# Designing a minibinder against a tail assembly chaperone

Target, tail assembly chaperone: MSKLVTSATPLEKVEYFRRGDGLADIWLREDIKQVQHLGTDGTETTEYTAQETYLCRDLTEQEAVEQFDSLIQSAEIESMDDKERIAQLEQQAVDNATAIAALYEAQLTTASANDAGAKEQA

Starting binder: GYIIIKVKYDGKDFELKLPEYPYEYKDYDEYVYVVEAESEDGIEYRLILGFEKDNEELYLKKFYRIN

In silico complex, binder last:
Amino acid sequence: MSKLVTSATPLEKVEYFRRGDGLADIWLREDIKQVQHLGTDGTETTEYTAQETYLCRDLTEQEAVEQFDSLIQSAEIESMDDKERIAQLEQQAVDNATAIAALYEAQLTTASANDAGAKEQA
Amino acid sequence: GYIIIKVKYDGKDFELKLPEYPYEYKDYDEYVYVVEAESEDGIEYRLILGFEKDNEELYLKKFYRIN
Repeated sequence: MSKLVTSATPLEKVEYFRRGDGLADIWLREDIKQVQHLGTDGTETTEYTAQETYLCRDLTEQEAVEQFDSLIQSAEIESMDDKERIAQLEQQAVDNATAIAALYEAQLTTASANDAGAKEQA
Repeated sequence: GYIIIKVKYDGKDFELKLPEYPYEYKDYDEYVYVVEAESEDGIEYRLILGFEKDNEELYLKKFYRIN
């Protein structure tokens, strides 16, 4: 039901995209945490984690925000929406190990540099 | 068969091999694409891509690692 997600940038509580078929894809995030990693060279990097629940509903973004807690509780009804997610599930992963690692490292480096710059400007 | 898409981030280009074109969201005046990909290590990733109409390029908006 919920999955652990990790990001190099801050996580939003609600992520929302309206589909072309009149439904919306909605990711709801709980227990958003900031995790600090201290490298051997003293470099500090930051990651963000959360427990993420996916729903597909005919809701506006404001309604998803307002109904957050009830939508989390309705996650067991998510099985009724599996048919509507079939097109997304047909997205088959292709082995992109090198590109994925490079993209993630680039995002981590950029996020850490931004944090360091903000602190240095104090 | 696969397609190759080029994703721009921080002034650099990254190539991803996808079995098909990613799912398109039509959100007002913006096109957004969601890619779910898996590395050789079996770790799942979700990328949120934006589309720049003037140069027809995809760029990385968000990157998630999923467990």

Every structure and binding effect here is computed rather than measured, so read each as a prediction.

## D10Q

Binder loop residue D10 grazes target T110. Which way does D10Q shift affinity?

Result: Neither way; predicted affinity is about unchanged, and the starting design remains the current lead. Q10 hydrogen-bonds to target T110, but perhaps that bond merely replaces one with water.

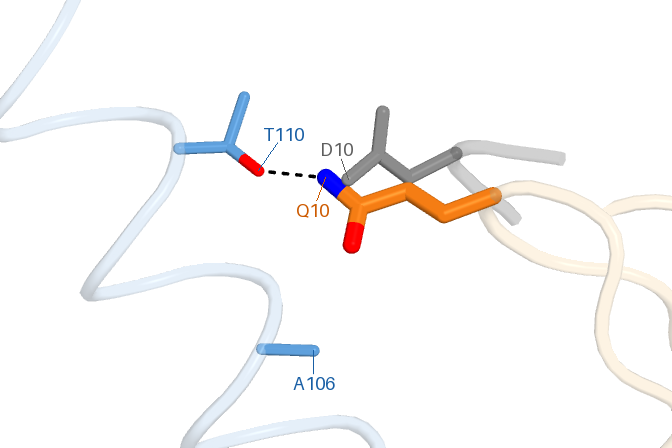
D10Q with target A106 and T110, showing the old side chain in gray, the new one in orange and target residues in blue. Only one of the repeated predictions is pictured each time, with dashes for its possible hydrogen bonds; only those that persist from model to model count as bonds in the text.

## I66Q

I66, on binder strand 6, rests against target K3 and V5. Which binds more strongly, I66Q or the current lead?

Result: The current lead, by a wide predicted margin. The variant cannot be placed reliably on the target. This spot probably needs a nonpolar side chain, since a polar amide is costly to bury.

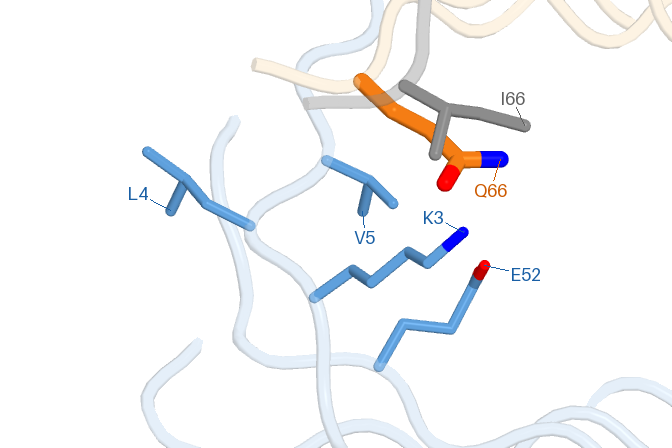
I66Q with target K3, L4, V5 and E52.

## K6F/Y59R/N67Q

Binder K6 (strand 1) and Y59 (strand 6) make no lasting target contact. The terminal N67 lies against target L4, their backbones hydrogen-bonded. Is K6F/Y59R/N67Q a gain, a loss or neutral?

Result: A predicted gain, and this design becomes the current lead. Q67 keeps the same contacts, while F6 and R59 make no consistent ones. The pose shifts, and binder R65 loses its salt bridge to target E47. The contacts do not explain the gain, and this design alone cannot assign it to one mutation.

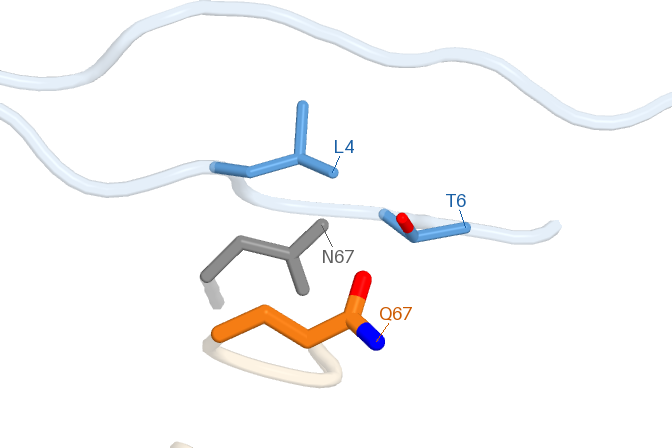
N67Q with target L4 and T6, the earlier binder overlaid on the variant's pose.

## R65Y

On binder strand 6, R65 packs against target T6 and shares a backbone hydrogen bond with it. If the binder carried R65Y, would binding strengthen?

Result: No, it is predicted to weaken. Y65 keeps the backbone bond but not the packing, and the pose shifts, parting binder Y25 from target D25. A rigid ring may fit here less easily than a flexible, positive chain.

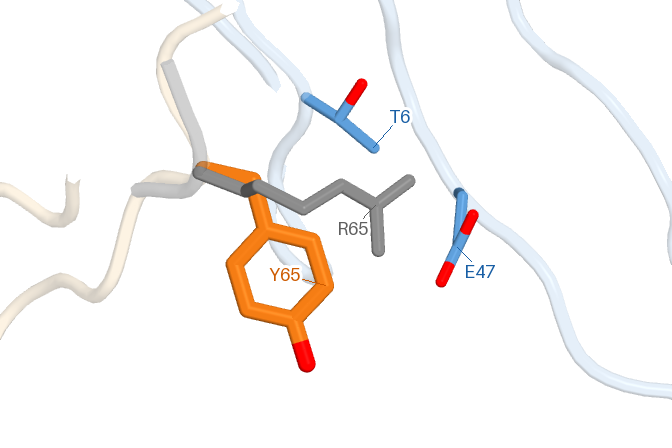
R65Y with target T6 and E47.

## R65K

R65K replaces the same binder arginine, beside target T6, with another positive residue. In which direction does affinity move?

Result: Neither; modeled affinity stays about level, and R65 is retained. The pose shifts, and K65 keeps only the backbone bond. Lysine and tyrosine both give up the packing, so tyrosine's penalty more likely reflects its shape or lack of charge.

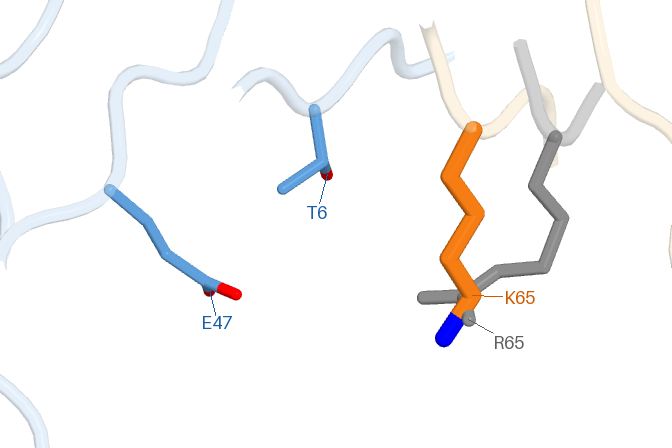
R65K with target T6 and E47.

## E20K

Binder E20 sits in a loop with no regular target partner. How does the charge reversal E20K rank against the current lead?

Result: They look equivalent in predicted binding, so E20 stays. Although the pose moves, K20 finds no partner either, suggesting that charge matters little here.

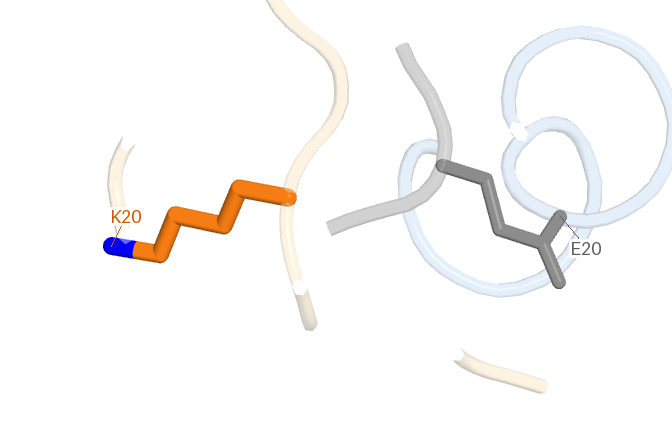
E20K, with the earlier binder overlaid on the variant's pose and no target residue close enough to draw.

## L49Y

L49, on binder strand 5, has no persistent target contact. Would you label L49Y gain, loss or neutral?

Result: Gain, by prediction, and L49Y joins the current lead. Y49 does not engage the target steadily either, but the pose shifts and binder R65 regains its salt bridge to target E47. The benefit may be indirect, through how the binder's strands sit on the target.

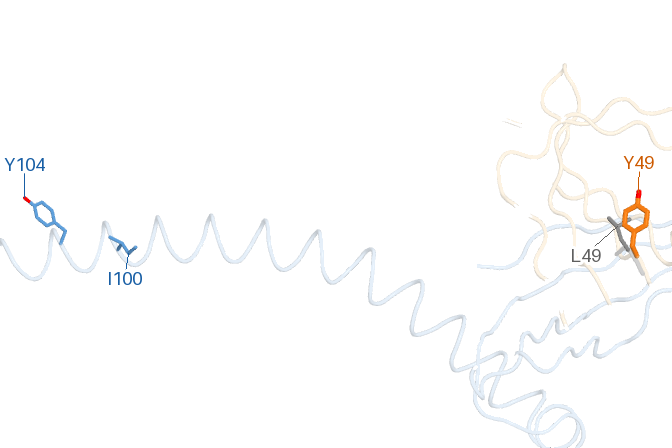
L49Y with target I100 and Y104.

## Y9A

Y9, on binder strand 1, began against target A106 and Q107 but now rests on target A8. Would Y9A make binding stronger?

Result: No, weaker binding is expected. Binder A9 loses that contact. In the shifted pose, binder D10 meets target A8 instead, and binder Y25 leaves target R18. Alanine is probably too small to replace the ring's packing surface.

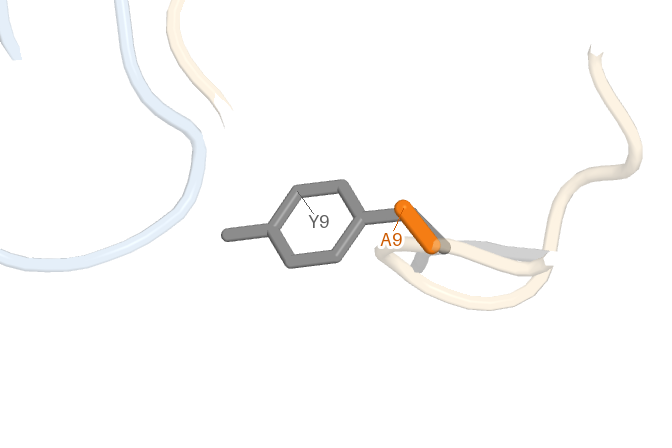
Y9A, with the earlier binder overlaid on the variant's pose and no target residue within drawing range.

## K62S

K62, on binder strand 6, only brushes target P10 and E15. Does K62S move affinity up, down or neither?

Result: Down; predicted affinity drops. S62 retains just a glancing contact with target E15. Lysine's positive charge may help near that glutamate even without a stable salt bridge.

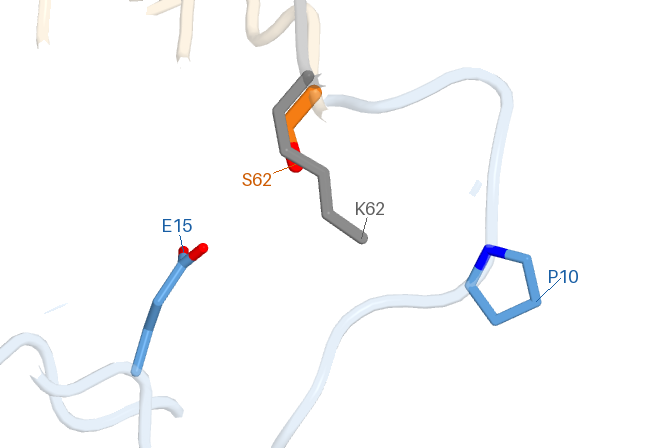
K62S with target P10 and E15.

## R46K

R46, on binder strand 5, lies against target W27 and forms a salt bridge with target E52, close to the target's like-charged R29. Which binds more strongly, R46K or the current lead?

Result: The current lead is predicted to bind far more strongly, and the variant has no dependable pose. Charge alone seems insufficient. Arginine's flat guanidinium group can lie on an aromatic ring while bonding to a carboxylate, which lysine imitates poorly.

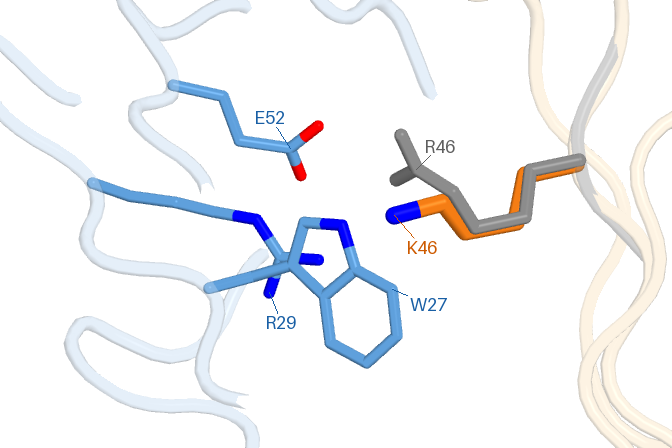
R46K with target W27, R29 and E52, the variant overlaid on the earlier design's pose.

## E44D/Y64L/R65S

Binder E44 (strand 5) skims target K3. Binder Y64 (strand 6) nestles among target V5, S7, L11, E15 and R29, hydrogen-bonding to E15, while binder R65 engages target T6 and E47. Is E44D/Y64L/R65S a gain, a loss or neutral?

Result: A large predicted loss. D44 has no lasting contact, L64 reaches only target V5 and L11, and S65 keeps only its backbone bond. Binder K62 gains a salt bridge to target E15 but also nears the positive R29 there. The thinner strand 6 contacts are a plausible cause, though no mutation is isolated.

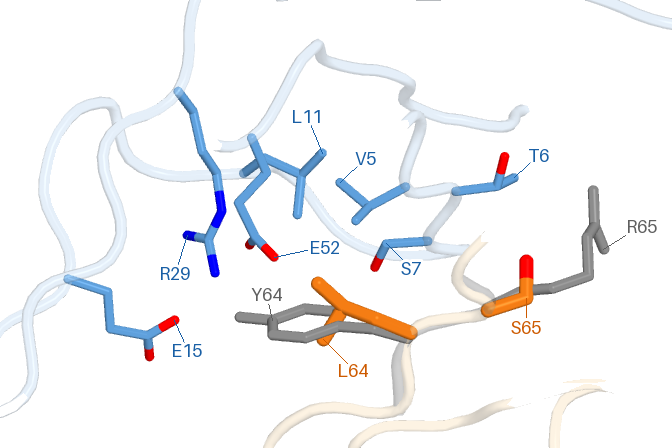
Y64L and R65S with target V5, T6, S7, L11, E15, R29 and E52.

## Y25E/E44P/I48V

Binder Y25 (strand 3) covers target F17, R18, R19 and D25, hydrogen-bonding to D25. On binder strand 5, E44 grazes target K3 and I48 meets target F17. Would Y25E/E44P/I48V strengthen binding?

Result: No, predicted binding is much weaker. E25 and P44 hold no steady contacts, and V48 only brushes target E15 and F17. The pose shifts, costing binder Y9 and Y64 packing, although K62 gains a salt bridge to target E15. Losing the ring, shortening a nonpolar chain and putting proline in a strand could each contribute.

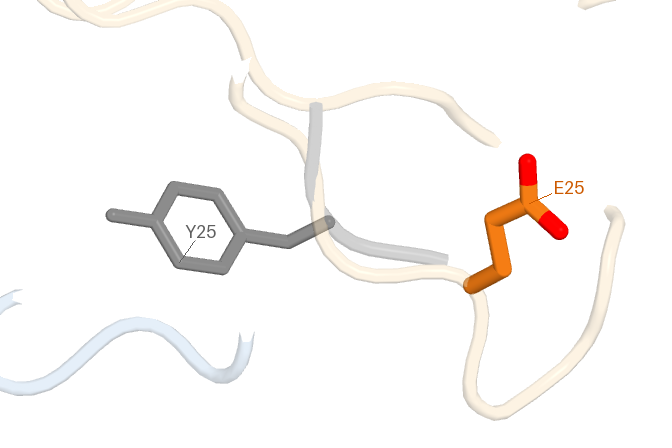
Y25E, with the earlier binder overlaid on the variant's pose and no target residue near enough to show.

## Y25V

Y25V changes only the binder tyrosine covering target F17, R18, R19 and D25. Which way does affinity go?

Result: Downward, according to the prediction. V25 makes no consistent contact, the pose moves, and binder Y64 loses target R29. Neither valine nor glutamate takes over tyrosine's contacts, suggesting that this patch suits a long aromatic side chain with a polar tip.

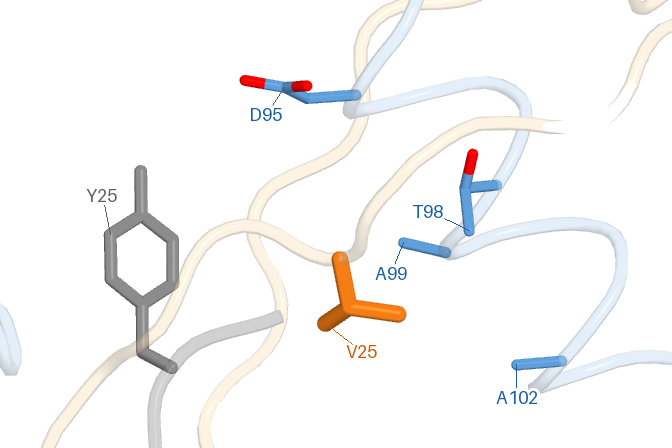
Y25V with target D95, T98, A99 and A102, the earlier binder overlaid on the variant's pose.

## Q67N

Binder Q67 has packing and a backbone bond with target L4. Q67N restores the starting residue. How does it rank against the current lead?

Result: The current lead has stronger predicted binding. N67 keeps those contacts, but in the shifted pose binder Y25 loses target F17, R18 and R19, while binder Y28 picks up F17. This suggests that glutamine contributed to the earlier triple mutation's gain, though the local contacts do not show why.

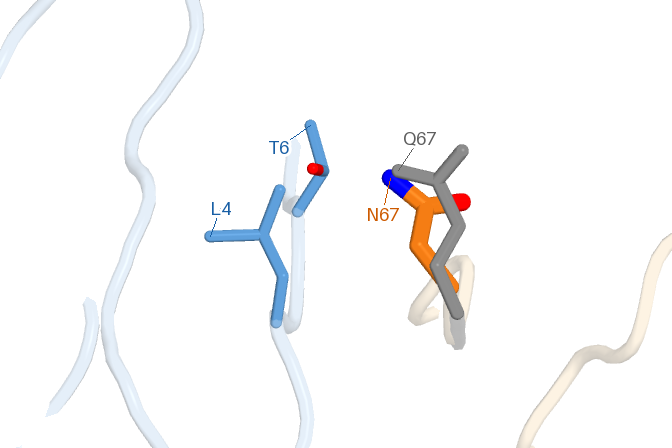
Q67N with target L4 and T6.

## P19K

Binder P19 occupies a loop and has no stable target contact. Is P19K a gain, a loss or neutral?

Result: A computed gain, and this design becomes the current lead. K19 has no stable contact either, so the interface offers no explanation. Altered loop flexibility or overall charge might be responsible.

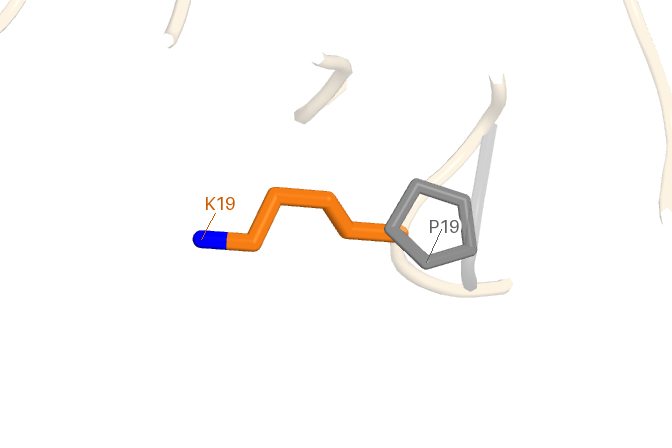
P19K, with no target residue close enough to draw.

## Y64Q

Binder Y64 still sits among target V5, S7, L11, E15 and R29, hydrogen-bonded to E15. If the binder carried Y64Q, would it bind more strongly?

Result: No, it is expected to bind far more weakly. Q64 packs only against target V5, and a new salt bridge from binder K62 to target E15 does not compensate. Like leucine, glutamine seems unable to match tyrosine's combination of broad ring and hydroxyl.

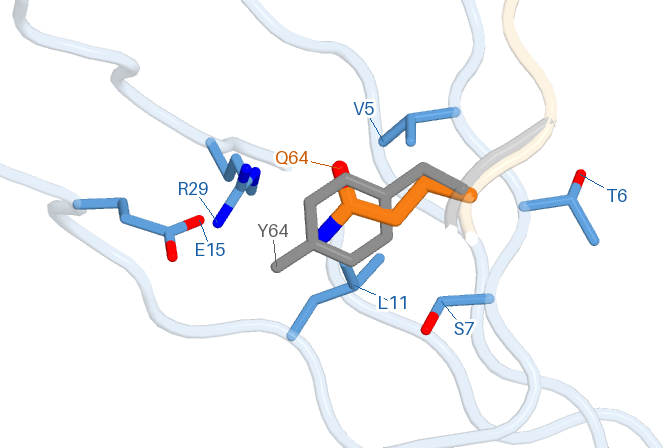
Y64Q with target V5, T6, S7, L11, E15 and R29.

## Y9T/K62R/Q67V

Binder Y9 rests on target A8, K62 skims target T9, P10 and E15, and Q67 pairs with target L4. Which way does Y9T/K62R/Q67V shift affinity?

Result: Predicted affinity falls steeply. Binder T9 has no steady contact, R62 only grazes target T9, E12 and E15, and V67 keeps its contacts with target L4. Binder Y64 loses target V5 and R29, and R65 loses its packing against target T6. This loosening may explain the drop, but no single mutation can be blamed.

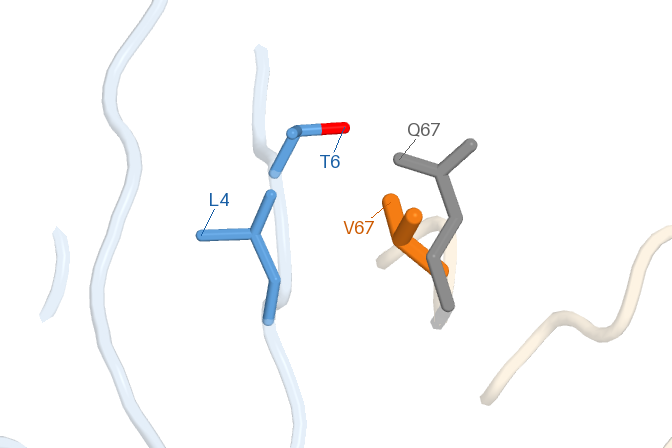
Q67V with target L4 and T6.

## E24L

E24, on binder strand 3, has no regular target partner. Which binds more strongly, E24L or the current lead?

Result: The current lead, by prediction, so E24 stays. The pose shifts, and L24 lightly touches target N96 and A99. Those faint contacts do not explain the loss.

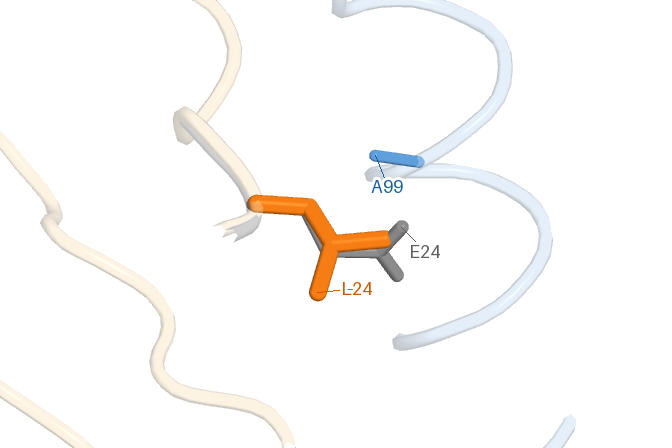
E24L with target A99, the earlier binder overlaid on the variant's pose.

## What does this target want from a binder?

The best design overall carries K6F/P19K/L49Y/Y59R/N67Q. It is predicted to bind far better than the start, with a confidently modeled interface.

Final binder: GYIIIFVKYDGKDFELKLKEYPYEYKDYDEYVYVVEAESEDGIEYRLIYGFEKDNEELRLKKFYRIQ

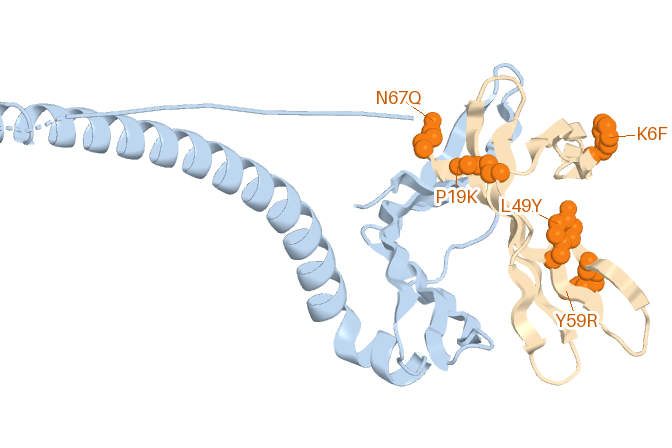
The final complex, with the target pale blue, the binder pale orange and side chains that differ from the start as orange spheres.

The predictions favor a binder whose last strand pairs, backbone to backbone, with target L4 and T6. Along that binder strand, they favor tyrosine at 64 to reach target L11 and E15, a long positive side chain at 65, nonpolar isoleucine at 66 against target K3 and V5, and glutamine over asparagine at 67. Lysine is preferred to serine at 62.

Elsewhere they favor binder arginine at 46 for target W27 and E52, and tyrosines at 9 and 25 for target A8 and the patch from F17 to D25, respectively. Binder V32, V34 and I48 supply nonpolar packing around target F17, and binder Y23 hydrogen-bonds to target R19, though none of these is tested alone.

The predictions argue against shrinking binder Y9, Y25 or Y64, making position 66 polar, or treating lysine as a substitute for R46. They favor preserving these anchors while exploring positions outside the direct contacts, where L49Y and P19K improve modeled binding, although E24L shows that such positions can also cost it.